Substitutions in a minibinder against a Massilia DUF2059 protein

The target is a DUF2059 domain-containing protein from Massilia.

Target sequence: MCALAWSAAALAQAPAAGTPAIAQSAQSAQHLQHVRELLTVMKYREHLVARLQQTANAMPQAVLQAQTLRINGNTKLTQEQKKAELAIAVNDSQKNVQAGQRMLSDPKLVDDIMERVVPMYARQFTPAEIDELLVFYKSPAALKLQGLLPQLTQEVNLVIQDEVKERLASVIPKDARRK

Starting binder: SMVKEIMTFIVGFIVVNFGGGDEETKENVEEFEEAYVELAADDDLDDEELMEKFMKAVDKFQKKIRKIIKRR

All structures and binding changes here are computed predictions, not experimental observations.

1. In the binder's first helix, Phe9 rests on target Met59 and Gly100, and Val11 on target Ala66. How does the mutant F9M, V11E compare with the reference, the best design so far and at present the starting binder? Predicted affinity falls sharply, and no reliable binding pose emerges. Losing an aromatic ring or putting a charge against a nonpolar patch could each be responsible.

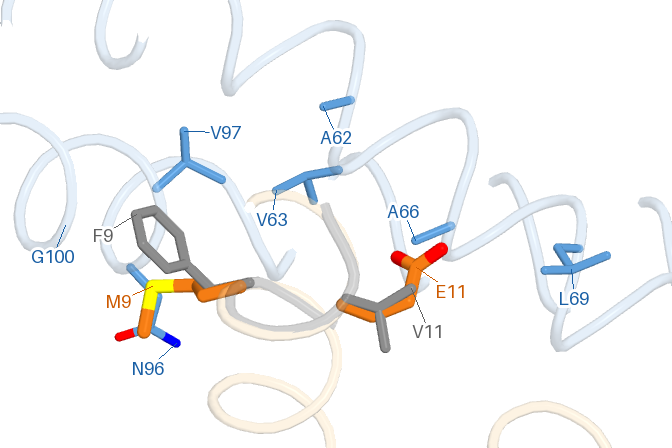
F9M and V11E laid onto the earlier pose near target Ala66 and Gly100, with old side chains gray, new ones orange and target residues blue. Each close-up shows one of several predicted models, with close polar atoms joined by dashes; the text goes by what most predictions agree on, which may be fewer bonds.

2. Binder Phe13 packs against target Thr55, Met59 and Leu104, while Phe18, also in the first helix, makes no lasting target contact. What follows from F13W with F18Q? There is a large fall in predicted affinity, and the pose is uncertain. Tryptophan may be too bulky, or Phe18 may support the binder's own fold.

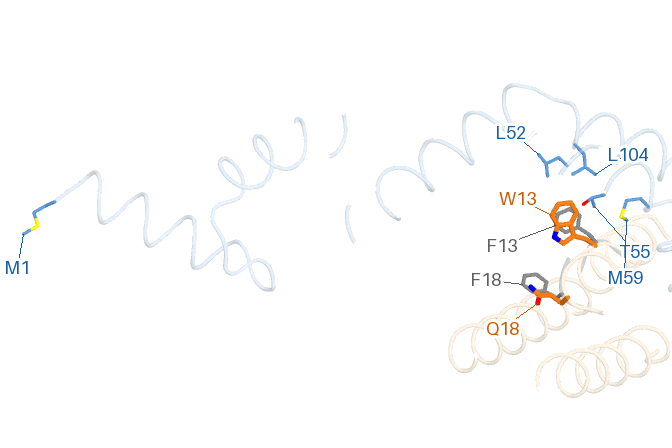
F13W and F18Q, with target Thr55, Met59 and Leu104.

3. Glu33, in the binder's second helix, lies against target Leu69. What does E33I do? Predicted affinity falls, with no dependable pose. Isoleucine would seem a natural partner for leucine, so the contacts leave this unexplained.

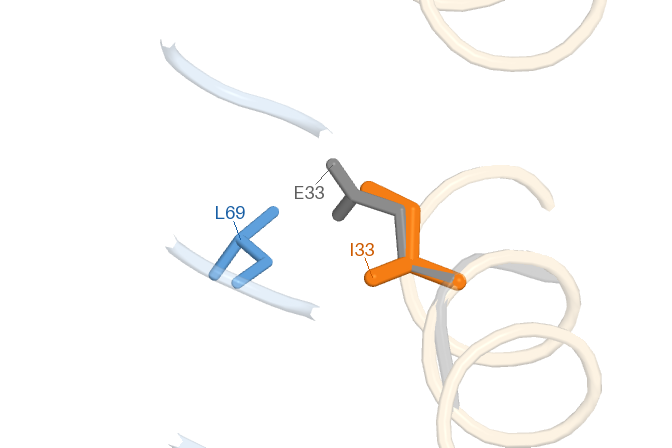
E33I beside target Leu69.

4. Met2, at the start of the binder, grazes target Asn96, and Val37 in the second helix sits on target Leu69 and Gly73. How does the mutant M2K, V37F fare? It cannot be placed with confidence, and predicted affinity falls steeply. A phenyl ring may not fit so close to the target helix, though the lysine could contribute.

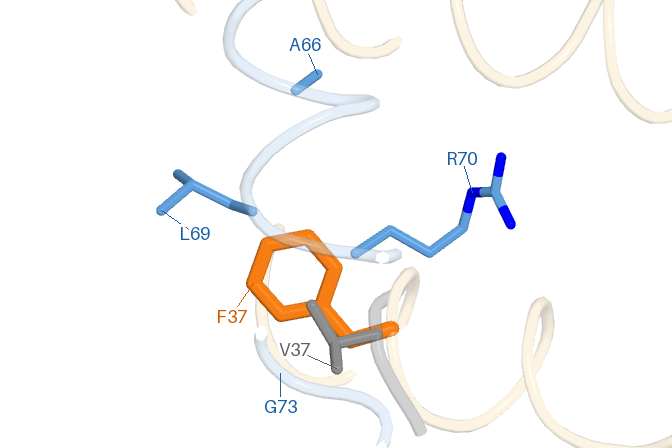
V37F with target Leu69 and Gly73.

5. Binder Glu5 hydrogen-bonds to target Asn96, and binder Tyr36 lies against target Arg70. What is the effect of E5D with Y36E? Predicted affinity falls a long way, leaving no trustworthy pose. The shorter aspartate may miss Asn96, and glutamate lacks tyrosine's broad packing surface; either could matter.

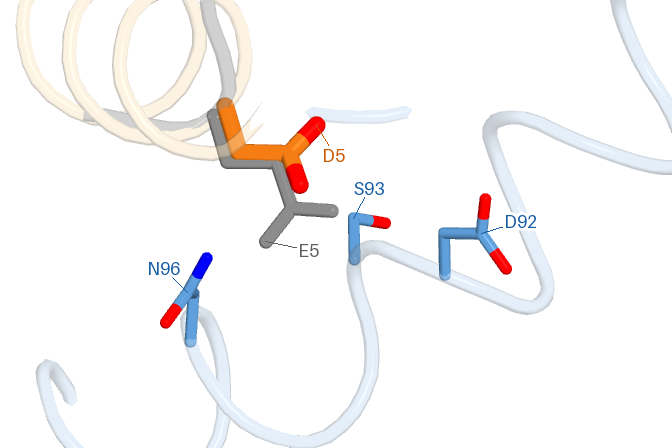
E5D near target Asp92, Ser93 and Asn96.

6. Ala40, late in the binder's second helix, also touches target Arg70. What happens with A40V? Predicted affinity falls, and the model settles on no clear pose. The branched side chain probably needs more room than Arg70 leaves.

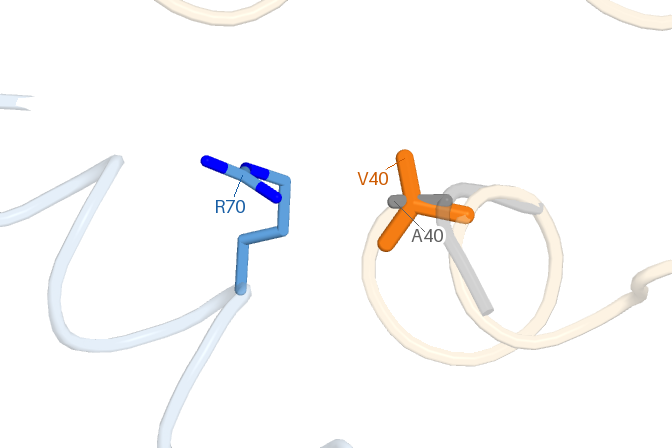
A40V beside target Arg70.

7. Lys4, in the binder's first helix, sits near the like charge of target Arg70. How does K4L compare? Predicted affinity rises sharply, and this mutant becomes the reference. Leu4 packs on Arg70, probably replacing repulsion with contact along the arginine's hydrocarbon stem. Elsewhere, binder Asn17 gains a hydrogen bond to target Arg51 and binder Tyr36 reaches target Ala66, while binder Thr8 leaves target Gln67.

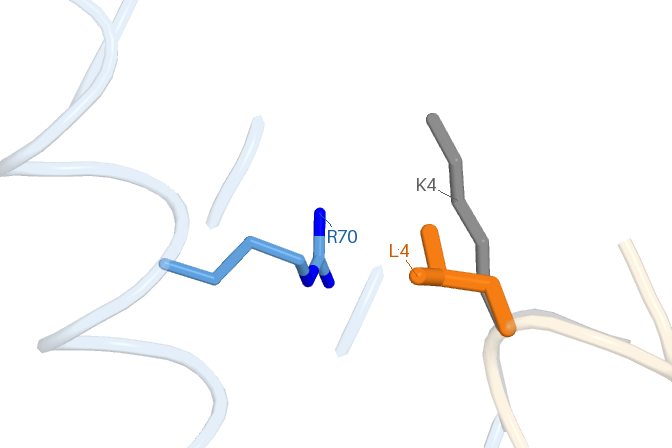
K4L beside target Arg70.

8. What does A40G do to the new reference, where binder Ala40 rests on target Arg70? Predicted affinity rises, so the substitution is kept. Gly40 only brushes Arg70, but binder Thr8 now packs on target Val63 and binder Phe9 on target Val97. Removing the methyl group may let the helices settle closer, even though binder Glu5 approaches the like charge of target Asp92.

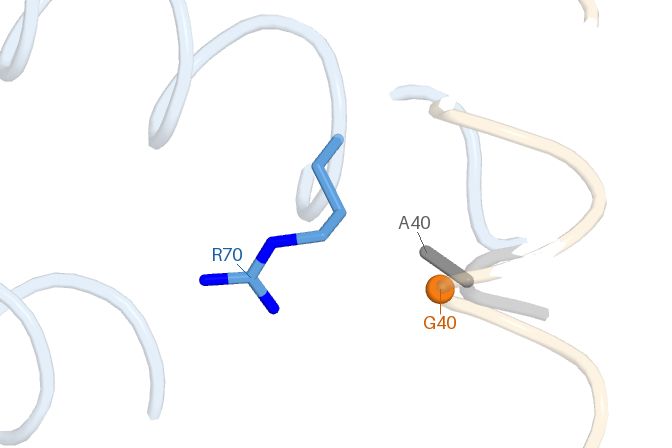
A40G beside target Arg70.

9. Ala41, at the end of the binder's second helix, touches target Asn74 and makes a backbone hydrogen bond to target Lys76. What comes of A41L? A steep fall in predicted affinity comes with an unresolved pose. Leucine probably crowds this target loop.

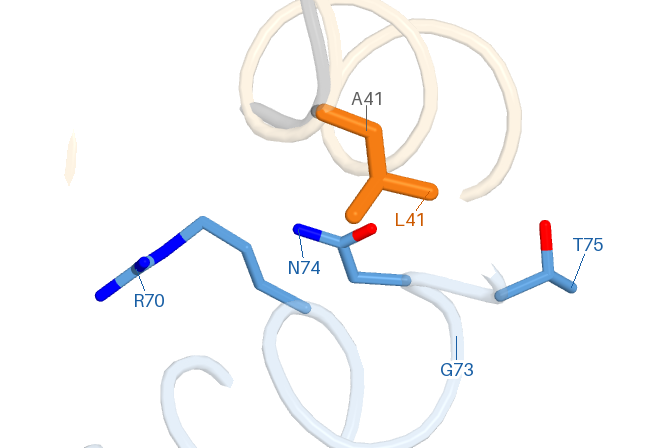
A41L laid onto the earlier pose near target Gly73, Asn74 and Thr75.

10. In the binder's first helix, Gly12 skims target Met59, Ala62 and Ala66, and Asn17 hydrogen-bonds to target Arg51. How does G12I with N17L turn out? Predicted affinity falls heavily, and no convincing pose is found. Isoleucine may wedge the helices apart, and leucine cannot make asparagine's side-chain hydrogen bonds, but the two effects are not separated.

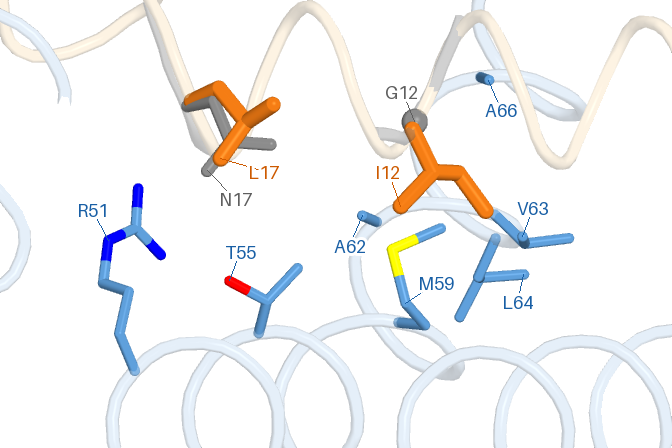
G12I and N17L laid onto the earlier pose near target Arg51, Met59, Ala62 and Ala66.

11. Binder Val37 covers target Leu69 and Gly73. What does V37A alone do? Predicted affinity falls far below that of the reference. Ala37 makes only glancing contact with target Leu69 and Arg70. Binder Tyr36 gains a hydrogen bond to the backbone of target Ala66, but binder Leu4 and Phe9 lose their packing on target Arg70 and Val97, respectively. Valine's bulk apparently helps seat the whole binder.

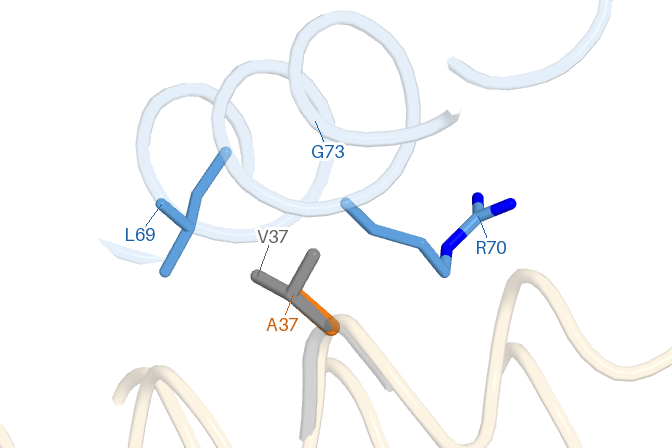
V37A with target Leu69, Arg70 and Gly73.

12. Binder Gly40 lies just within reach of target Arg70. What is the result of G40V? The fall in predicted affinity is large, and the pose is unreliable. Glycine ranks above alanine here and valine below both, which suggests very little room.

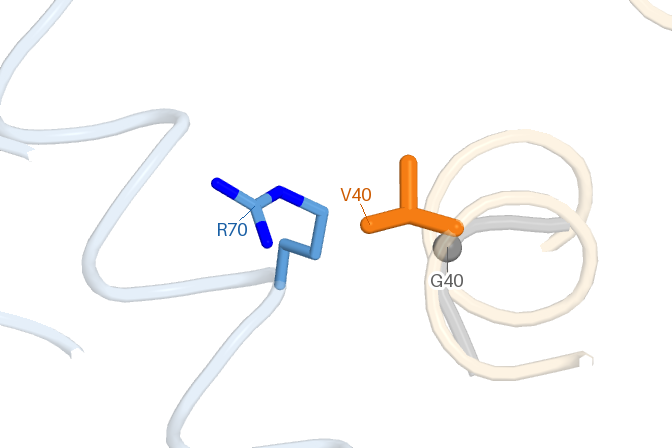
G40V laid onto the earlier pose beside target Arg70.

13. Binder Tyr36 now packs on target Ala66 and Arg70 and hydrogen-bonds to the latter. How does Y36K fare? Predicted affinity falls steeply, without a credible pose. Lysine removes the ring and brings a positive charge toward the arginine, both probably costly.

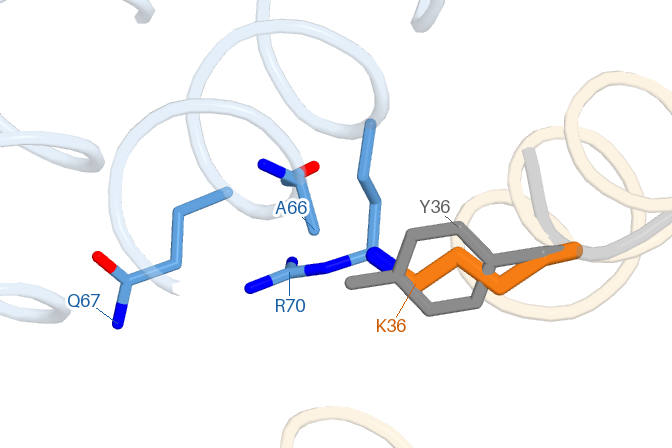
Y36K laid onto the earlier pose near target Ala66, Gln67 and Arg70.

14. Binder Leu4 rests on target Arg70, and binder Gly12 lightly touches target Met59, Ala62 and Ala66. What do L4W and G12F do together? Again the binder has no well-defined position, and predicted affinity falls sharply. Both mutants with a large residue at position 12 fare badly, hinting at crowding, but each carries a second substitution.

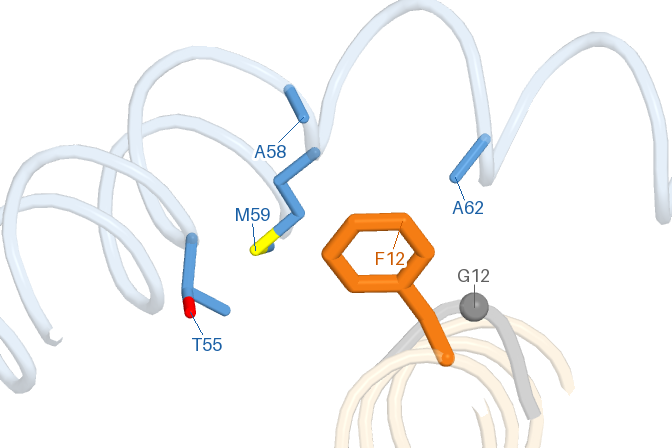
G12F near target Thr55, Ala58, Met59 and Ala62.

15. Binder Phe13 contacts target Thr55, Met59 and Leu104, and binder Asn17 bonds to target Arg51. What about F13Y with N17W? Predicted affinity falls greatly, and the pose shifts. Tyr13 keeps only Thr55, while Trp17 packs on Arg51 in place of the hydrogen bond. The nonpolar patch may not accommodate an enlarged ring, or Trp17 may displace the helix.

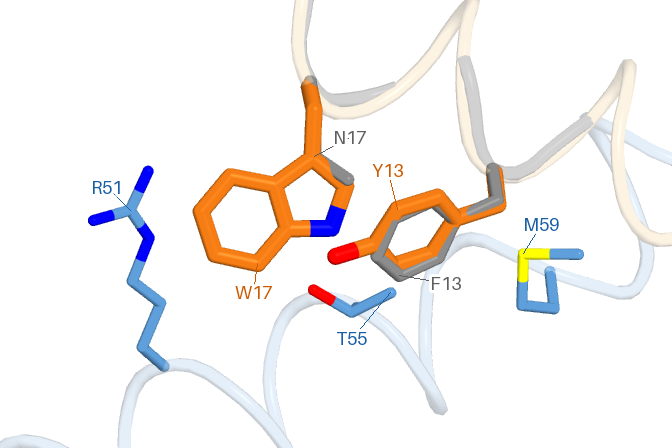
F13Y and N17W with target Arg51, Thr55 and Met59, the old binder laid onto the new pose.

16. Thr8 in the binder's first helix touches target Val63, and Glu33 in the second touches target Leu69. How does the mutant T8D, E33Q compare? Predicted affinity rises, and both substitutions enter the reference. Asp8 packs on target Gln67 and forms a salt bridge with target Arg70, Gln33 stays on Leu69, and binder Tyr36 gains a hydrogen bond to the backbone of target Ala66. The salt bridge is a plausible cause, though neither substitution is tested alone.

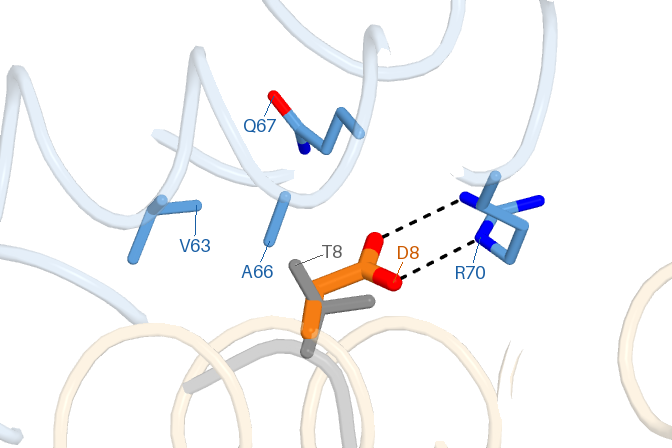
T8D with target Val63, Ala66, Gln67 and Arg70.

17. Binder Tyr36 both packs on and hydrogen-bonds to target Ala66 and Arg70. What does Y36E do by itself? Predicted affinity falls markedly. Glu36 packs on Arg70 and forms a salt bridge with it, but the Ala66 contacts disappear, and binder Glu5 loses its packing on target Ser93. Since lysine also fares badly, the ring's fit seems to matter more than charge.

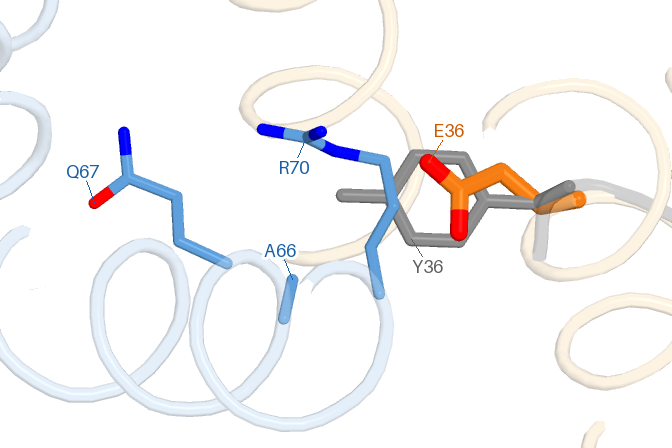
Y36E with target Ala66, Gln67 and Arg70.

The best design is mutant 16, which carries K4L, T8D, E33Q and A40G. Its modelled interface is confident, and its predicted affinity is far above that of the starting binder.

Final binder: SMVLEIMDFIVGFIVVNFGGGDEETKENVEEFQEAYVELGADDDLDDEELMEKFMKAVDKFQKKIRKIIKRR

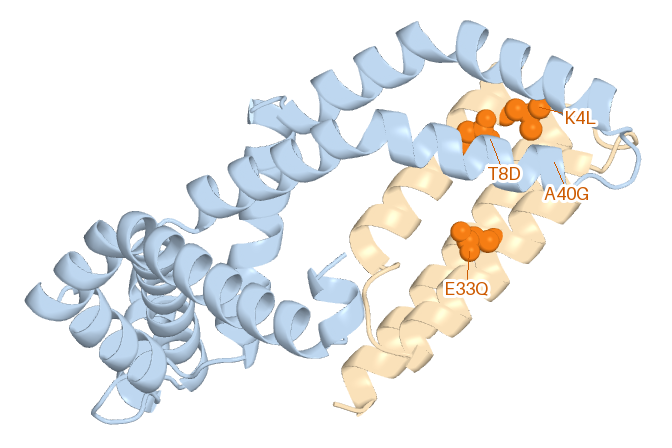
The final complex, with the target pale blue, the binder pale orange and side chains that differ from the start as orange spheres.

The predictions favor a binder that surrounds target Arg70 with complementary groups: leucine at position 4, tyrosine at 36, glycine at 40 and, on evidence shared with Gln33, aspartate at 8. Lysine at 4 or 36 is disfavored, and a salt bridge from 36 does not make up for losing the ring.

Nonpolar packing carries much of the remaining modelled interface. Binder Phe9 and Phe13 cover the target patch of Met59, Val97, Gly100 and Leu104, Val11 meets target Ala66, and Val37 fits against target Leu69 and Gly73. Alanine appears too small at 37, while the evidence for keeping positions 9, 11 and 13 comes from paired substitutions. At the edges, the favored design keeps polar links from binder Glu5 to target Asn96, and from binder Asp43 and the Ala41 backbone to target Lys76. The predictions argue against isoleucine at 33 and against added bulk at 40, 41 and probably 12, where small residues seem to let the two proteins meet closely.